# Shaping an antibody interface against a winged helix-turn-helix protein

The target is an ArnR1-like winged helix-turn-helix domain-containing protein from Thermoplasmata, possibly just one domain of it. Its site is largely helical, with a hydrophobic patch near the N-terminus and charged side chains nearby. The binder is an antibody Fv, numbered sequentially along each chain.

Target sequence: MNFIIKLLIMEEGFVLSNKFRKVVFNELITSDANARDISKKHHIPLSAVERAIKDLEGAGLIKEDKDRYTLTKEGEKLAEKLKRQMI

Starting design: VH: QVQLQESGPGLVKPSQTLSLTCTVSAYPTSSIYFWNWIRQHPGKGLEWIGYIDYSGSTDYNPSLKSRVTISRDTSKNQFSLKLSSVTAADTAVYYCARSVGRRGFQSWGQGTTLTVSS VL: DIQMTQSPSSLSASVGDRVTITCRASQNIDEVLAWYQQKPGKVPKPLIYSADTLQSGVPSRFSGSGSGTDFTLTISSLQPEDVATYFCHQNYDLPQTFGAGTKLELK

Backbone model:
Amino acid sequence: MNFIIKLLIMEEGFVLSNKFRKVVFNELITSDANARDISKKHHIPLSAVERAIKDLEGAGLIKEDKDRYTLTKEGEKLAEKLKRQMI
Amino acid sequence: QVQLQESGPGLVKPSQTLSLTCTVSAYPTSSIYFWNWIRQHPGKGLEWIGYIDYSGSTDYNPSLKSRVTISRDTSKNQFSLKLSSVTAADTAVYYCARSVGRRGFQSWGQGTTLTVSS
Amino acid sequence: DIQMTQSPSSLSASVGDRVTITCRASQNIDEVLAWYQQKPGKVPKPLIYSADTLQSGVPSRFSGSGSGTDFTLTISSLQPEDVATYFCHQNYDLPQTFGAGTKLELK
């Protein structure tokens, strides 16, 4: 198995195995957002969104830019994989 | 903050097995973490030895694969390196390191010097 | 195995100089390249991942660029604390491999 494919599979599992990481990551696929916007839109406690953001940042899948979050290059590659699975 | 610390002998005789242990200050359980061994030869660059991942799966540098075993003991927050049949060429500083996905090595231990001498 | 060729092997520069260090992979590694700084007697410190993404806490005078096989690390205005050996590292394929390093010194 190509090592890059292994890494993508592991990143996918990391995102999908936690409901808050899944919500936050999926939101950031379509737009940049801050924690408050995500909390309000999805009716999720702000603290849970903030923890999911910290997890995703620590994984190198998202990054902060001016109090908003966006996907990293790694996050974009994972997002492309997830989009192909959503036929 | 994750901290790693290597422990093991500083001197090993040729043909013996080197055994090193890395203790991790809160062994985080995440599917994206890899627990690596890396060595730095005197006056030379870095060489990746191998890793163990969250599932216990290992991959080793082909140059060392026949002599290397990496294992873990999650109850002790540890992972270990065994390198058999050592020679003088195995003299190096040995590091344990945590890597995160494609980002490479995010946290490094202090390093431990191994000398192989008769 | 993917060989990482770093150049120069050493260089001397003055405070305030723009410094460029290069790394070439023997085959395509996309952008899966990291840079590390190692000061004498210290462990390597991560600077950059994915060719151009700064690690948290790394000064903005550091930048990276490149894709495919040719990569650069740039220090826009050298500071005394930047004296170190710099390594590139590919994590695209196994075995993971490093460049031989570039030793940066003050004039």
């Amino acid at each position: 198995m190509n090592f890059i494919i292994k890494l993508l599979i592991m990143e996918e599992g990391f995102v999908l195995s936690n409901k808050f990481r899944k919500v936050v990551f999926n939101e950031l696929i379509t737009s940049d957002a801050n924690a408050r916007d995500i909390s309000k839109k999805h009716h999720i406690p702000l603290s849970a969104v903030e923890r999911a953001i910290k997890d995703l940042e620590g994984a190198g899948l998202i990054k902060e830019d001016k109090d908003r979050y966006t996907l990293t290059k790694e996050g974009e590659k994972l997002a492309e994989k997830l989009k192909r699975q959503m036929i | 903050q994750v901290q790693l610390q290597e422990s093991g002998p500083g001197l090993v005789k040729p043909s013996q097995t080197l055994s090193l242990t890395c203790t991790v200050s809160a062994y985080p359980t995440s599917s994206i973490y890899f627990w690596n061994w890396i060595r730095q030869h005197p006056g030379k660059g870095l060489e990746w030895i191998g890793y163990i991942d969250y599932s216990g799966s290992t991959d080793y540098n082909p140059s060392l694969k026949s002599r290397v075993t990496i294992s873990r003991d999650t109850s002790k927050n540890q992972f270990s390196l065994k390198l058999s049949s050592v020679t003088a060429a195995d003299t190096a500083v040995y590091y344990c390191a945590r890597s995160v996905g494609r980002r490479g090595f995010q946290s490094w231990g202090q390093g431990t010097t191994l000398t192989v001498s008769s | 195995d993917i060989q990482m060729t770093q150049s120069p092997s050493s260089l001397s520069a003055s405070v305030g100089d723009r410094v460029t260090i290069t790394c070439r992979a023997s085959q395509n590694i996309d952008e899966v390249l990291a840079w590390y700084q190692q000061k004498p007697g210290k462990v390597p410190k991560p600077l950059i991942y994915s060719a151009d993404t700064l690690q948290s806490g790394v000064p903005s005078r550091f930048s990276g660029s490149g894709s495919g096989t040719d990569f650069t690390l740039t220090i826009s205005s050298l500071q005394p604390e930047d004296v170190a050996t710099y390594f590139c590292h590919q994590n695209y394929d196994l075995p993971q491999t490093f460049g031989a390093g570039t030793k940066l010194e003050l004039k």

Residues labelled heavy or light belong to the antibody, and all others to the target. Every structure and outcome here is a model's prediction, untested by experiment. Each round modifies the baseline, the best design so far.

## 1. Heavy I32R and light D93E

Following heavy I32R and light D93E, the binder is predicted to bind more weakly. In CDR-H1, heavy Ile32 rests against Glu11, Phe14 and Ala59. Arginine keeps Phe14 and hydrogen-bonds to the Met10 backbone, but loses Glu11 and Ala59. Light 93, in CDR-L3, stays peripheral. A compact hydrophobic side chain may suit heavy 32 better, although either substitution could be responsible.

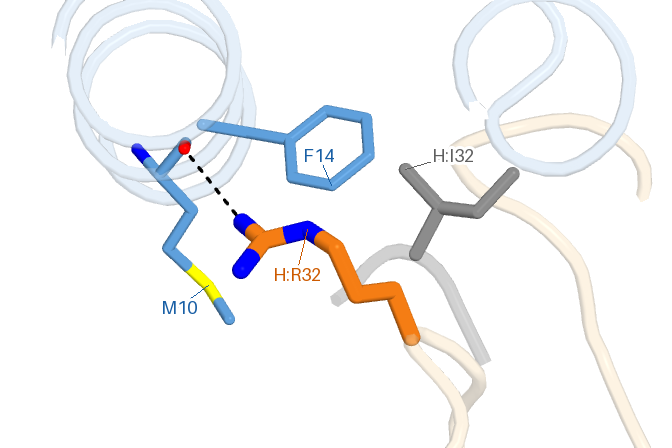
Heavy I32R near Met10 and Phe14, with the old binder laid onto the new pose; in close-ups, old side chains are gray, new ones orange and target residues blue. Dashes in these pictures mark polar contacts in a single prediction; the text goes by what most predictions agree on, which may be fewer bonds.

## 2. Heavy R102F and light D52S

In the variant with heavy R102F and light D52S, predicted binding is about as strong as in the baseline. In CDR-H3, heavy Arg102 forms a salt bridge with Glu11 but sits close to the like charge of Lys77. Phenylalanine removes both interactions and the Leu7 contact, still lies against Ile4, Glu74 and Lys77, and hydrogen-bonds through its backbone to Glu74. In CDR-L2, light Ser52 loses the aspartate's salt bridge to Lys73. Gains and losses may cancel, and the baseline stands.

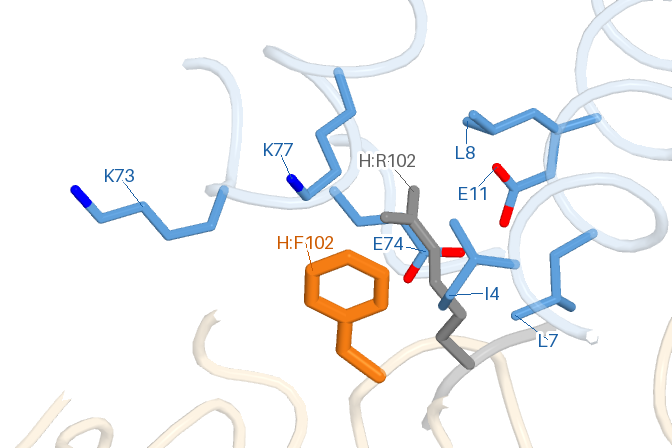
Heavy R102F with Ile4, Leu7, Glu11, Glu74 and Lys77.

## 3. Heavy R102E and light L94V

The model suggests that heavy R102E with light L94V raises affinity. Heavy Glu102 gives up Ile4, Leu7 and Glu11, but forms a salt bridge with Lys77 and a backbone hydrogen bond to Glu74. Turning repulsion from Lys77 into attraction plausibly outweighs having another acid beside Glu74. In CDR-L3, the shorter light Val94 only grazes Phe3, which leucine lay against. Both substitutions enter the baseline.

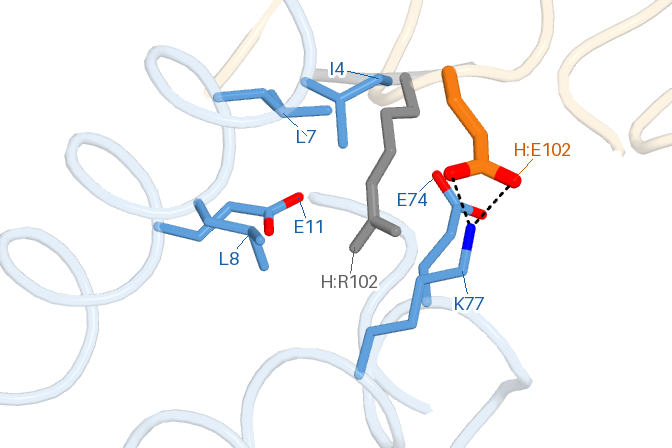
Heavy R102E with Glu11, Glu74 and Lys77.

## 4. Heavy S31A, D59T and G101I, and light N91G

Following heavy S31A, D59T and G101I with light N91G, predicted binding is far weaker, and the model cannot place the antibody reliably. In the baseline, heavy Ser31 hydrogen-bonds to the backbone of Asp55, Gly58 and Ala59, using a hydroxyl that alanine lacks. Heavy Gly101 lies near Phe3, Leu7, Glu11 and Glu74, where isoleucine may not fit. Light Asn91 contacts Phe3, and heavy Asp59 skims Lys6. No single cause can be picked out.

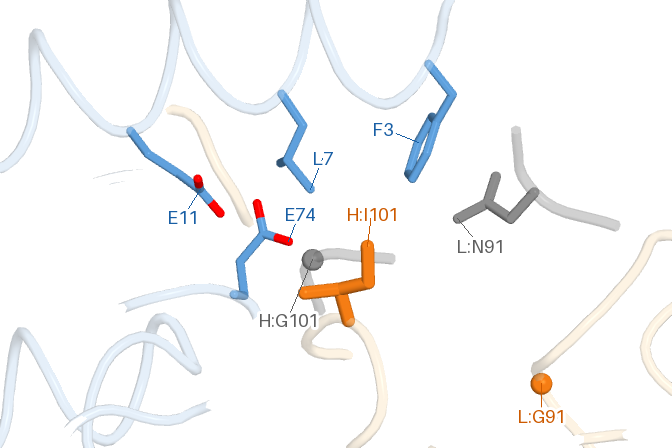
Heavy G101I and light N91G with Phe3, Leu7, Glu11 and Glu74.

## 5. Heavy F34V and D53I, and light Y92H and D93F

With heavy F34V and D53I plus light Y92H and D93F, the predicted bond is far weaker than the baseline's, again without a trustworthy pose. Heavy Phe34, in CDR-H1, normally covers Phe3, Leu7 and Met10, a surface probably too broad for valine. The other substitutions alter heavy Asp53 against Met10, light Tyr92 against Asn2 and Ile4, and light Asp93 against Asn2. Disturbing both sides of the hydrophobic patch may be too much.

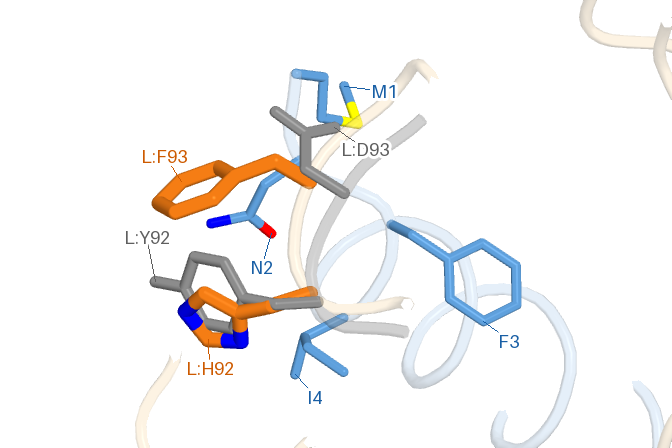
Light Y92H and D93F with Met1, Asn2, Phe3 and Ile4.

## 6. Heavy R103K and light D93E

The model suggests that heavy R103K with light D93E lowers affinity. In CDR-H3, heavy Arg103 forms a salt bridge with Glu74 and hydrogen-bonds to the Gly60 backbone. Lysine keeps the charge but simply rests against Gly60, so a conservative substitution need not conserve contacts. Light Glu93 loses the aspartate's contact with Asn2. D93E also appears in round 1 and could contribute to both declines.

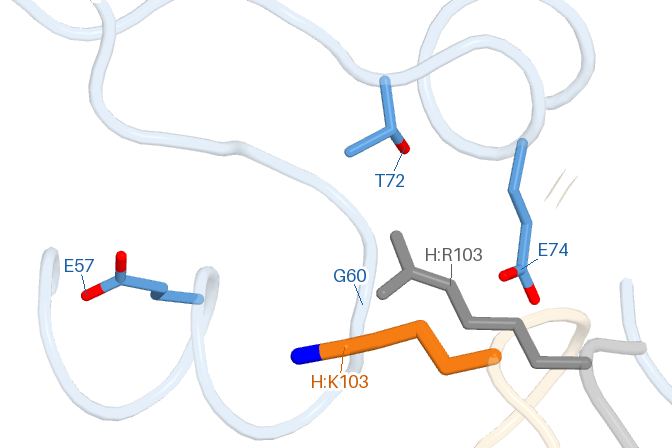
Heavy R103K with Gly60, Thr72 and Glu74.

## 7. Heavy R103Q and light T53D, N91L and Q96M

Following heavy R103Q with light T53D, N91L and Q96M, the binder is expected to bind more strongly. In CDR-L2, light Thr53 only brushes Lys73, whereas aspartate forms salt bridges with Lys63 and Lys73. In CDR-L3, light Met96 reaches Phe3, where glutamine had no stable contact, while light Leu91 touches Phe3 more lightly than asparagine did. Heavy Gln103 gives up the arginine's salt bridge and hydrogen bond, so these appear dispensable. The new charge pairing and hydrophobic contact are plausible gains, though neither is tested alone. This variant becomes the baseline.

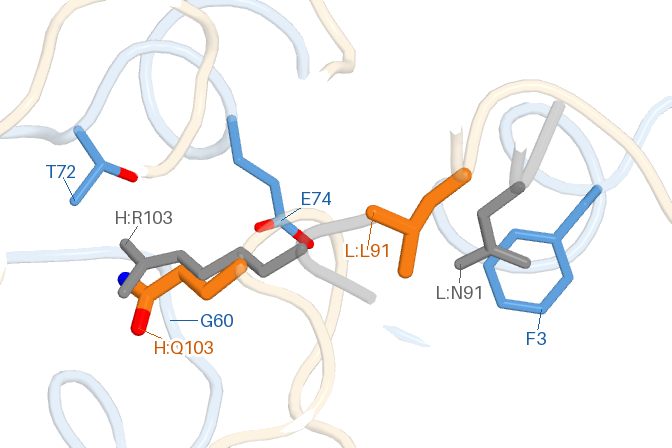
Heavy R103Q and light N91L with Phe3, Gly60, Thr72 and Glu74.

## 8. Heavy S30R and G101Y

In the heavy S30R and G101Y variant, predicted binding is far weaker than in the baseline, and no reliable complex emerges. Heavy Ser30 sits at the rim, near Phe14 and Asp55. Heavy Gly101 is already within reach of Phe3, Leu7, Ala59 and Glu74 without a side chain. As in round 4, crowding there is a reasonable suspicion.

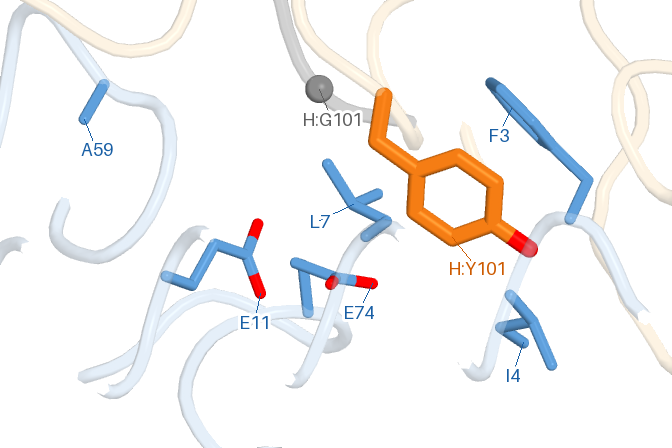
Heavy G101Y with Phe3, Leu7, Ala59 and Glu74.

## 9. Heavy S31G, D53S and E102D, and light Y92D

The model suggests that heavy S31G, D53S and E102D with light Y92D reduce affinity. Heavy Asp102, shorter than glutamate, loses the Lys77 salt bridge and the backbone hydrogen bond while remaining beside the like charge of Glu74. In CDR-H2, heavy Ser53 loses the salt bridge to Lys6, although heavy Asp59 picks one up. Light Asp92 trades the tyrosine's contacts with Asn2 and Ile4 for hydrogen bonds to the Met1 backbone, and heavy 31 stays marginal. The new interactions apparently fail to cover the losses.

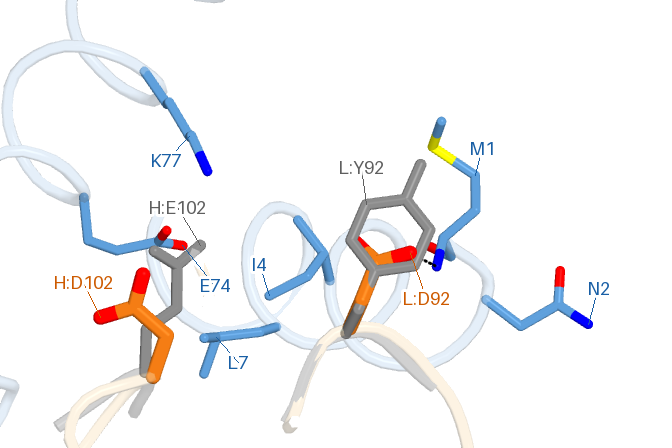
Heavy E102D and light Y92D with Met1, Ile4, Glu74 and Lys77.

## 10. Heavy S30T and light V94L

Following heavy S30T and light V94L, the binder is predicted to bind about as strongly as before. Heavy 30 remains at the rim, and light 94 contacts Phe3 as either valine or leucine. This tolerance hints that R102E matters more than L94V in round 3. Neither substitution is kept from this round.

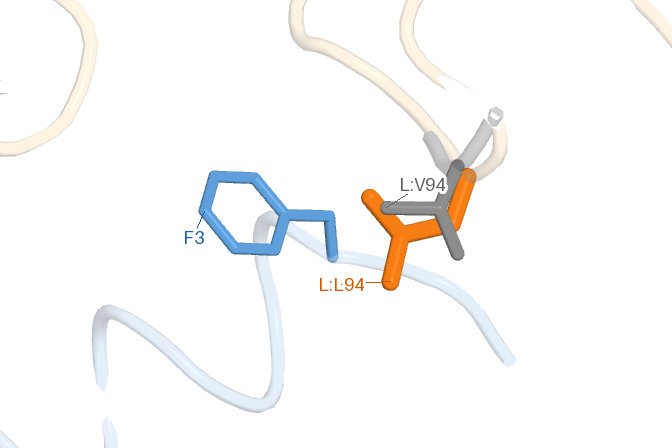
Light V94L beside Phe3.

## 11. Heavy S30N, F34L and G101R, and light D30Y

With heavy S30N, F34L and G101R plus light D30Y, the computed bond is far weaker than the baseline's. Heavy Arg101 forms a salt bridge with Glu11 and hydrogen-bonds to the Ala59 backbone, and heavy Tyr54 gains backbone partners in Met10 and Phe14. However, heavy Leu34 loses Leu7, heavy Val100 leaves Ala59, heavy Asp53 releases Lys6, and heavy Glu102 loses its hydrogen bond to Glu74. Position 30 makes little contact in either chain. Accommodating arginine may displace its neighbours, and the smaller leucine may add to the cost.

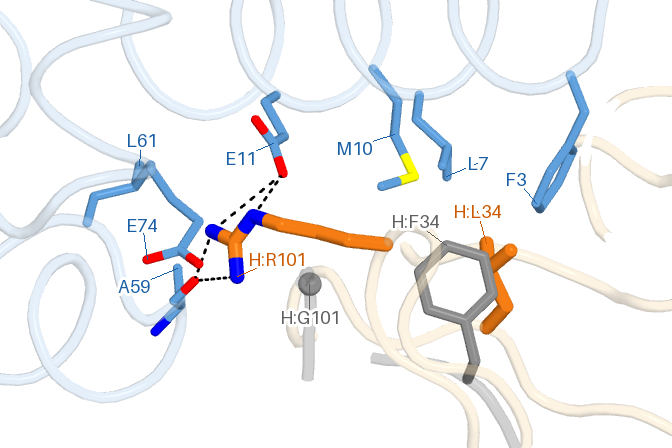
Heavy G101R and F34L with Phe3, Leu7, Met10, Glu11 and Ala59.

## 12. Heavy F34M and G101Y

The model suggests that heavy F34M with G101Y leaves affinity far lower, and it finds no dependable binding arrangement. Methionine is hydrophobic but lacks the flat ring that covers Phe3, Leu7 and Met10. Tyrosine again puts bulk into close quarters at heavy 101. Changes at either position accompany large predicted losses, always alongside other substitutions.

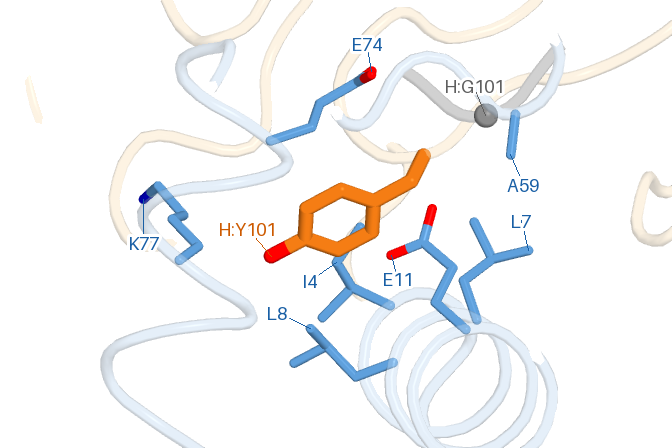
Heavy G101Y with Leu7, Glu11, Ala59 and Glu74.

## 13. Heavy I32V and Y51F

Following heavy I32V and Y51F, predicted binding is about as strong as before. Heavy Val32 loses Met10 but keeps Glu11, Phe14 and Ala59. In CDR-H2, heavy Phe51 meets Phe3 as tyrosine does, suggesting that the hydroxyl contributes little. Both substitutions preserve hydrophobic character, and the baseline is unchanged.

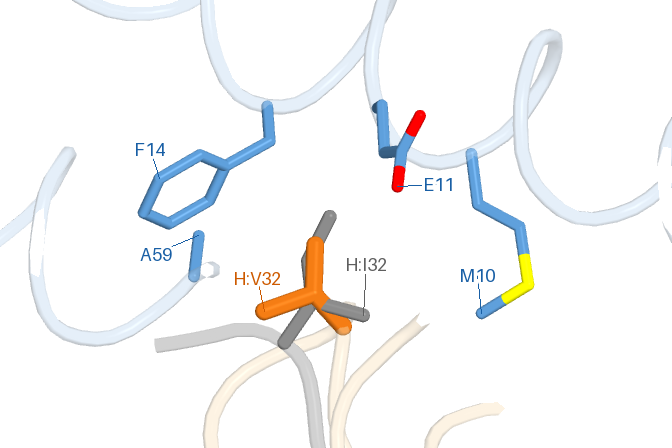
Heavy I32V with Met10, Glu11, Phe14 and Ala59.

## 14. Heavy S30T and Y54G

In the heavy S30T and Y54G variant, the predicted bond is stronger than in the baseline. Heavy Thr30 loses the serine's faint contacts, and removing the heavy Tyr54 ring from CDR-H2 gives up its contact with Met10. The contacts do not explain the gain. Since S30T is part of a neutral pair in round 10, Y54G is the likelier contributor, perhaps by letting the loop relax. Both are carried forward.

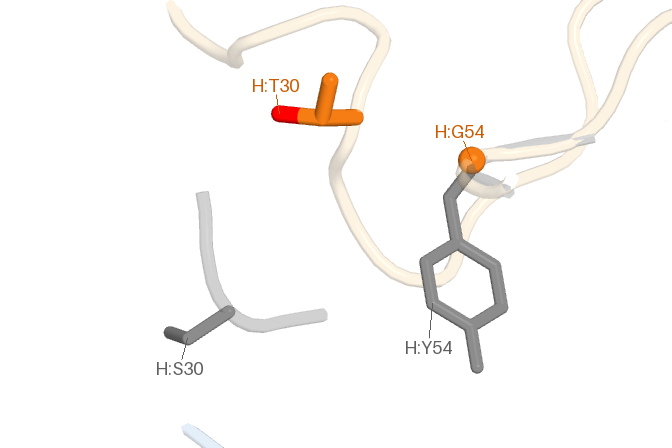
Heavy S30T and Y54G, with the old binder laid onto the new pose and no target residue close enough to draw.

## 15. Heavy Y33E and light Y92I

The model suggests that heavy Y33E with light Y92I lowers affinity. In CDR-H1, heavy Tyr33 lies against Gly58 and hydrogen-bonds to its backbone, whereas glutamate hardly reaches it. Light Ile92 still contacts Ile4, as tyrosine does. The loss at Gly58 is the more visible explanation, though the pair is not separated.

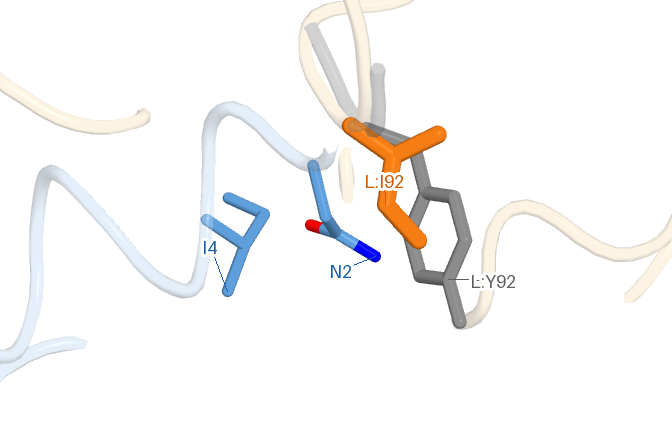
Light Y92I with Asn2 and Ile4.

## What this target wants from a binder

The best design comes from round 14. It carries heavy S30T, Y54G, R102E and R103Q with light T53D, N91L, L94V and Q96M. It is predicted to bind far better than the start, with a confidently modelled interface.

Final design: VH: QVQLQESGPGLVKPSQTLSLTCTVSAYPTTSIYFWNWIRQHPGKGLEWIGYIDGSGSTDYNPSLKSRVTISRDTSKNQFSLKLSSVTAADTAVYYCARSVGEQGFQSWGQGTTLTVSS VL: DIQMTQSPSSLSASVGDRVTITCRASQNIDEVLAWYQQKPGKVPKPLIYSADDLQSGVPSRFSGSGSGTDFTLTISSLQPEDVATYFCHQLYDVPMTFGAGTKLELK

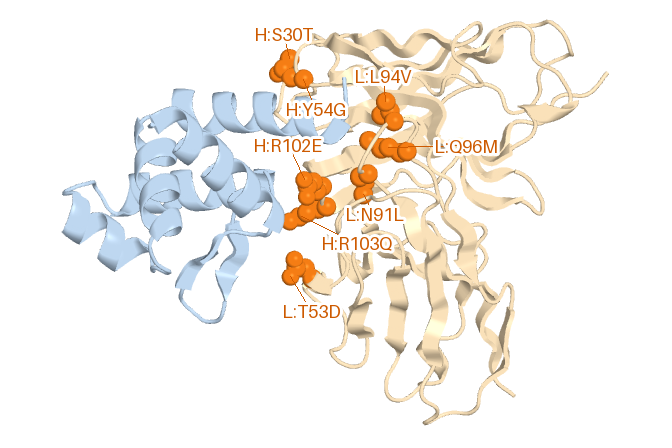
The final complex, with the target pale blue, the binder pale orange and side chains that differ from the start as orange spheres.

The predictions favor hydrophobic cover over Phe3, Ile4, Leu7, Met10 and Phe14. Aromatic rings supply it at heavy 34, heavy 51 and light 92, with aliphatic side chains at heavy 32 and light 32 and 94, and methionine at light 96. Nearby, heavy Tyr33 holds Gly58 and heavy Val100 meets Ala59.

They also favor acids facing the target's lysines: heavy Asp53 at Lys6, light Asp52 and Asp53 at Lys73, light Asp53 also at Lys63, and light Glu31 and heavy Glu102 at Lys77. At heavy 102, glutamate reaches where aspartate does not. Heavy 103 need not be charged, and heavy 54 needs no side chain.

Most lessons rest on grouped substitutions, but the predictions argue against enlarging heavy Gly101, replacing heavy Phe34, or putting charges in place of heavy Ile32, heavy Tyr33 or light Tyr92.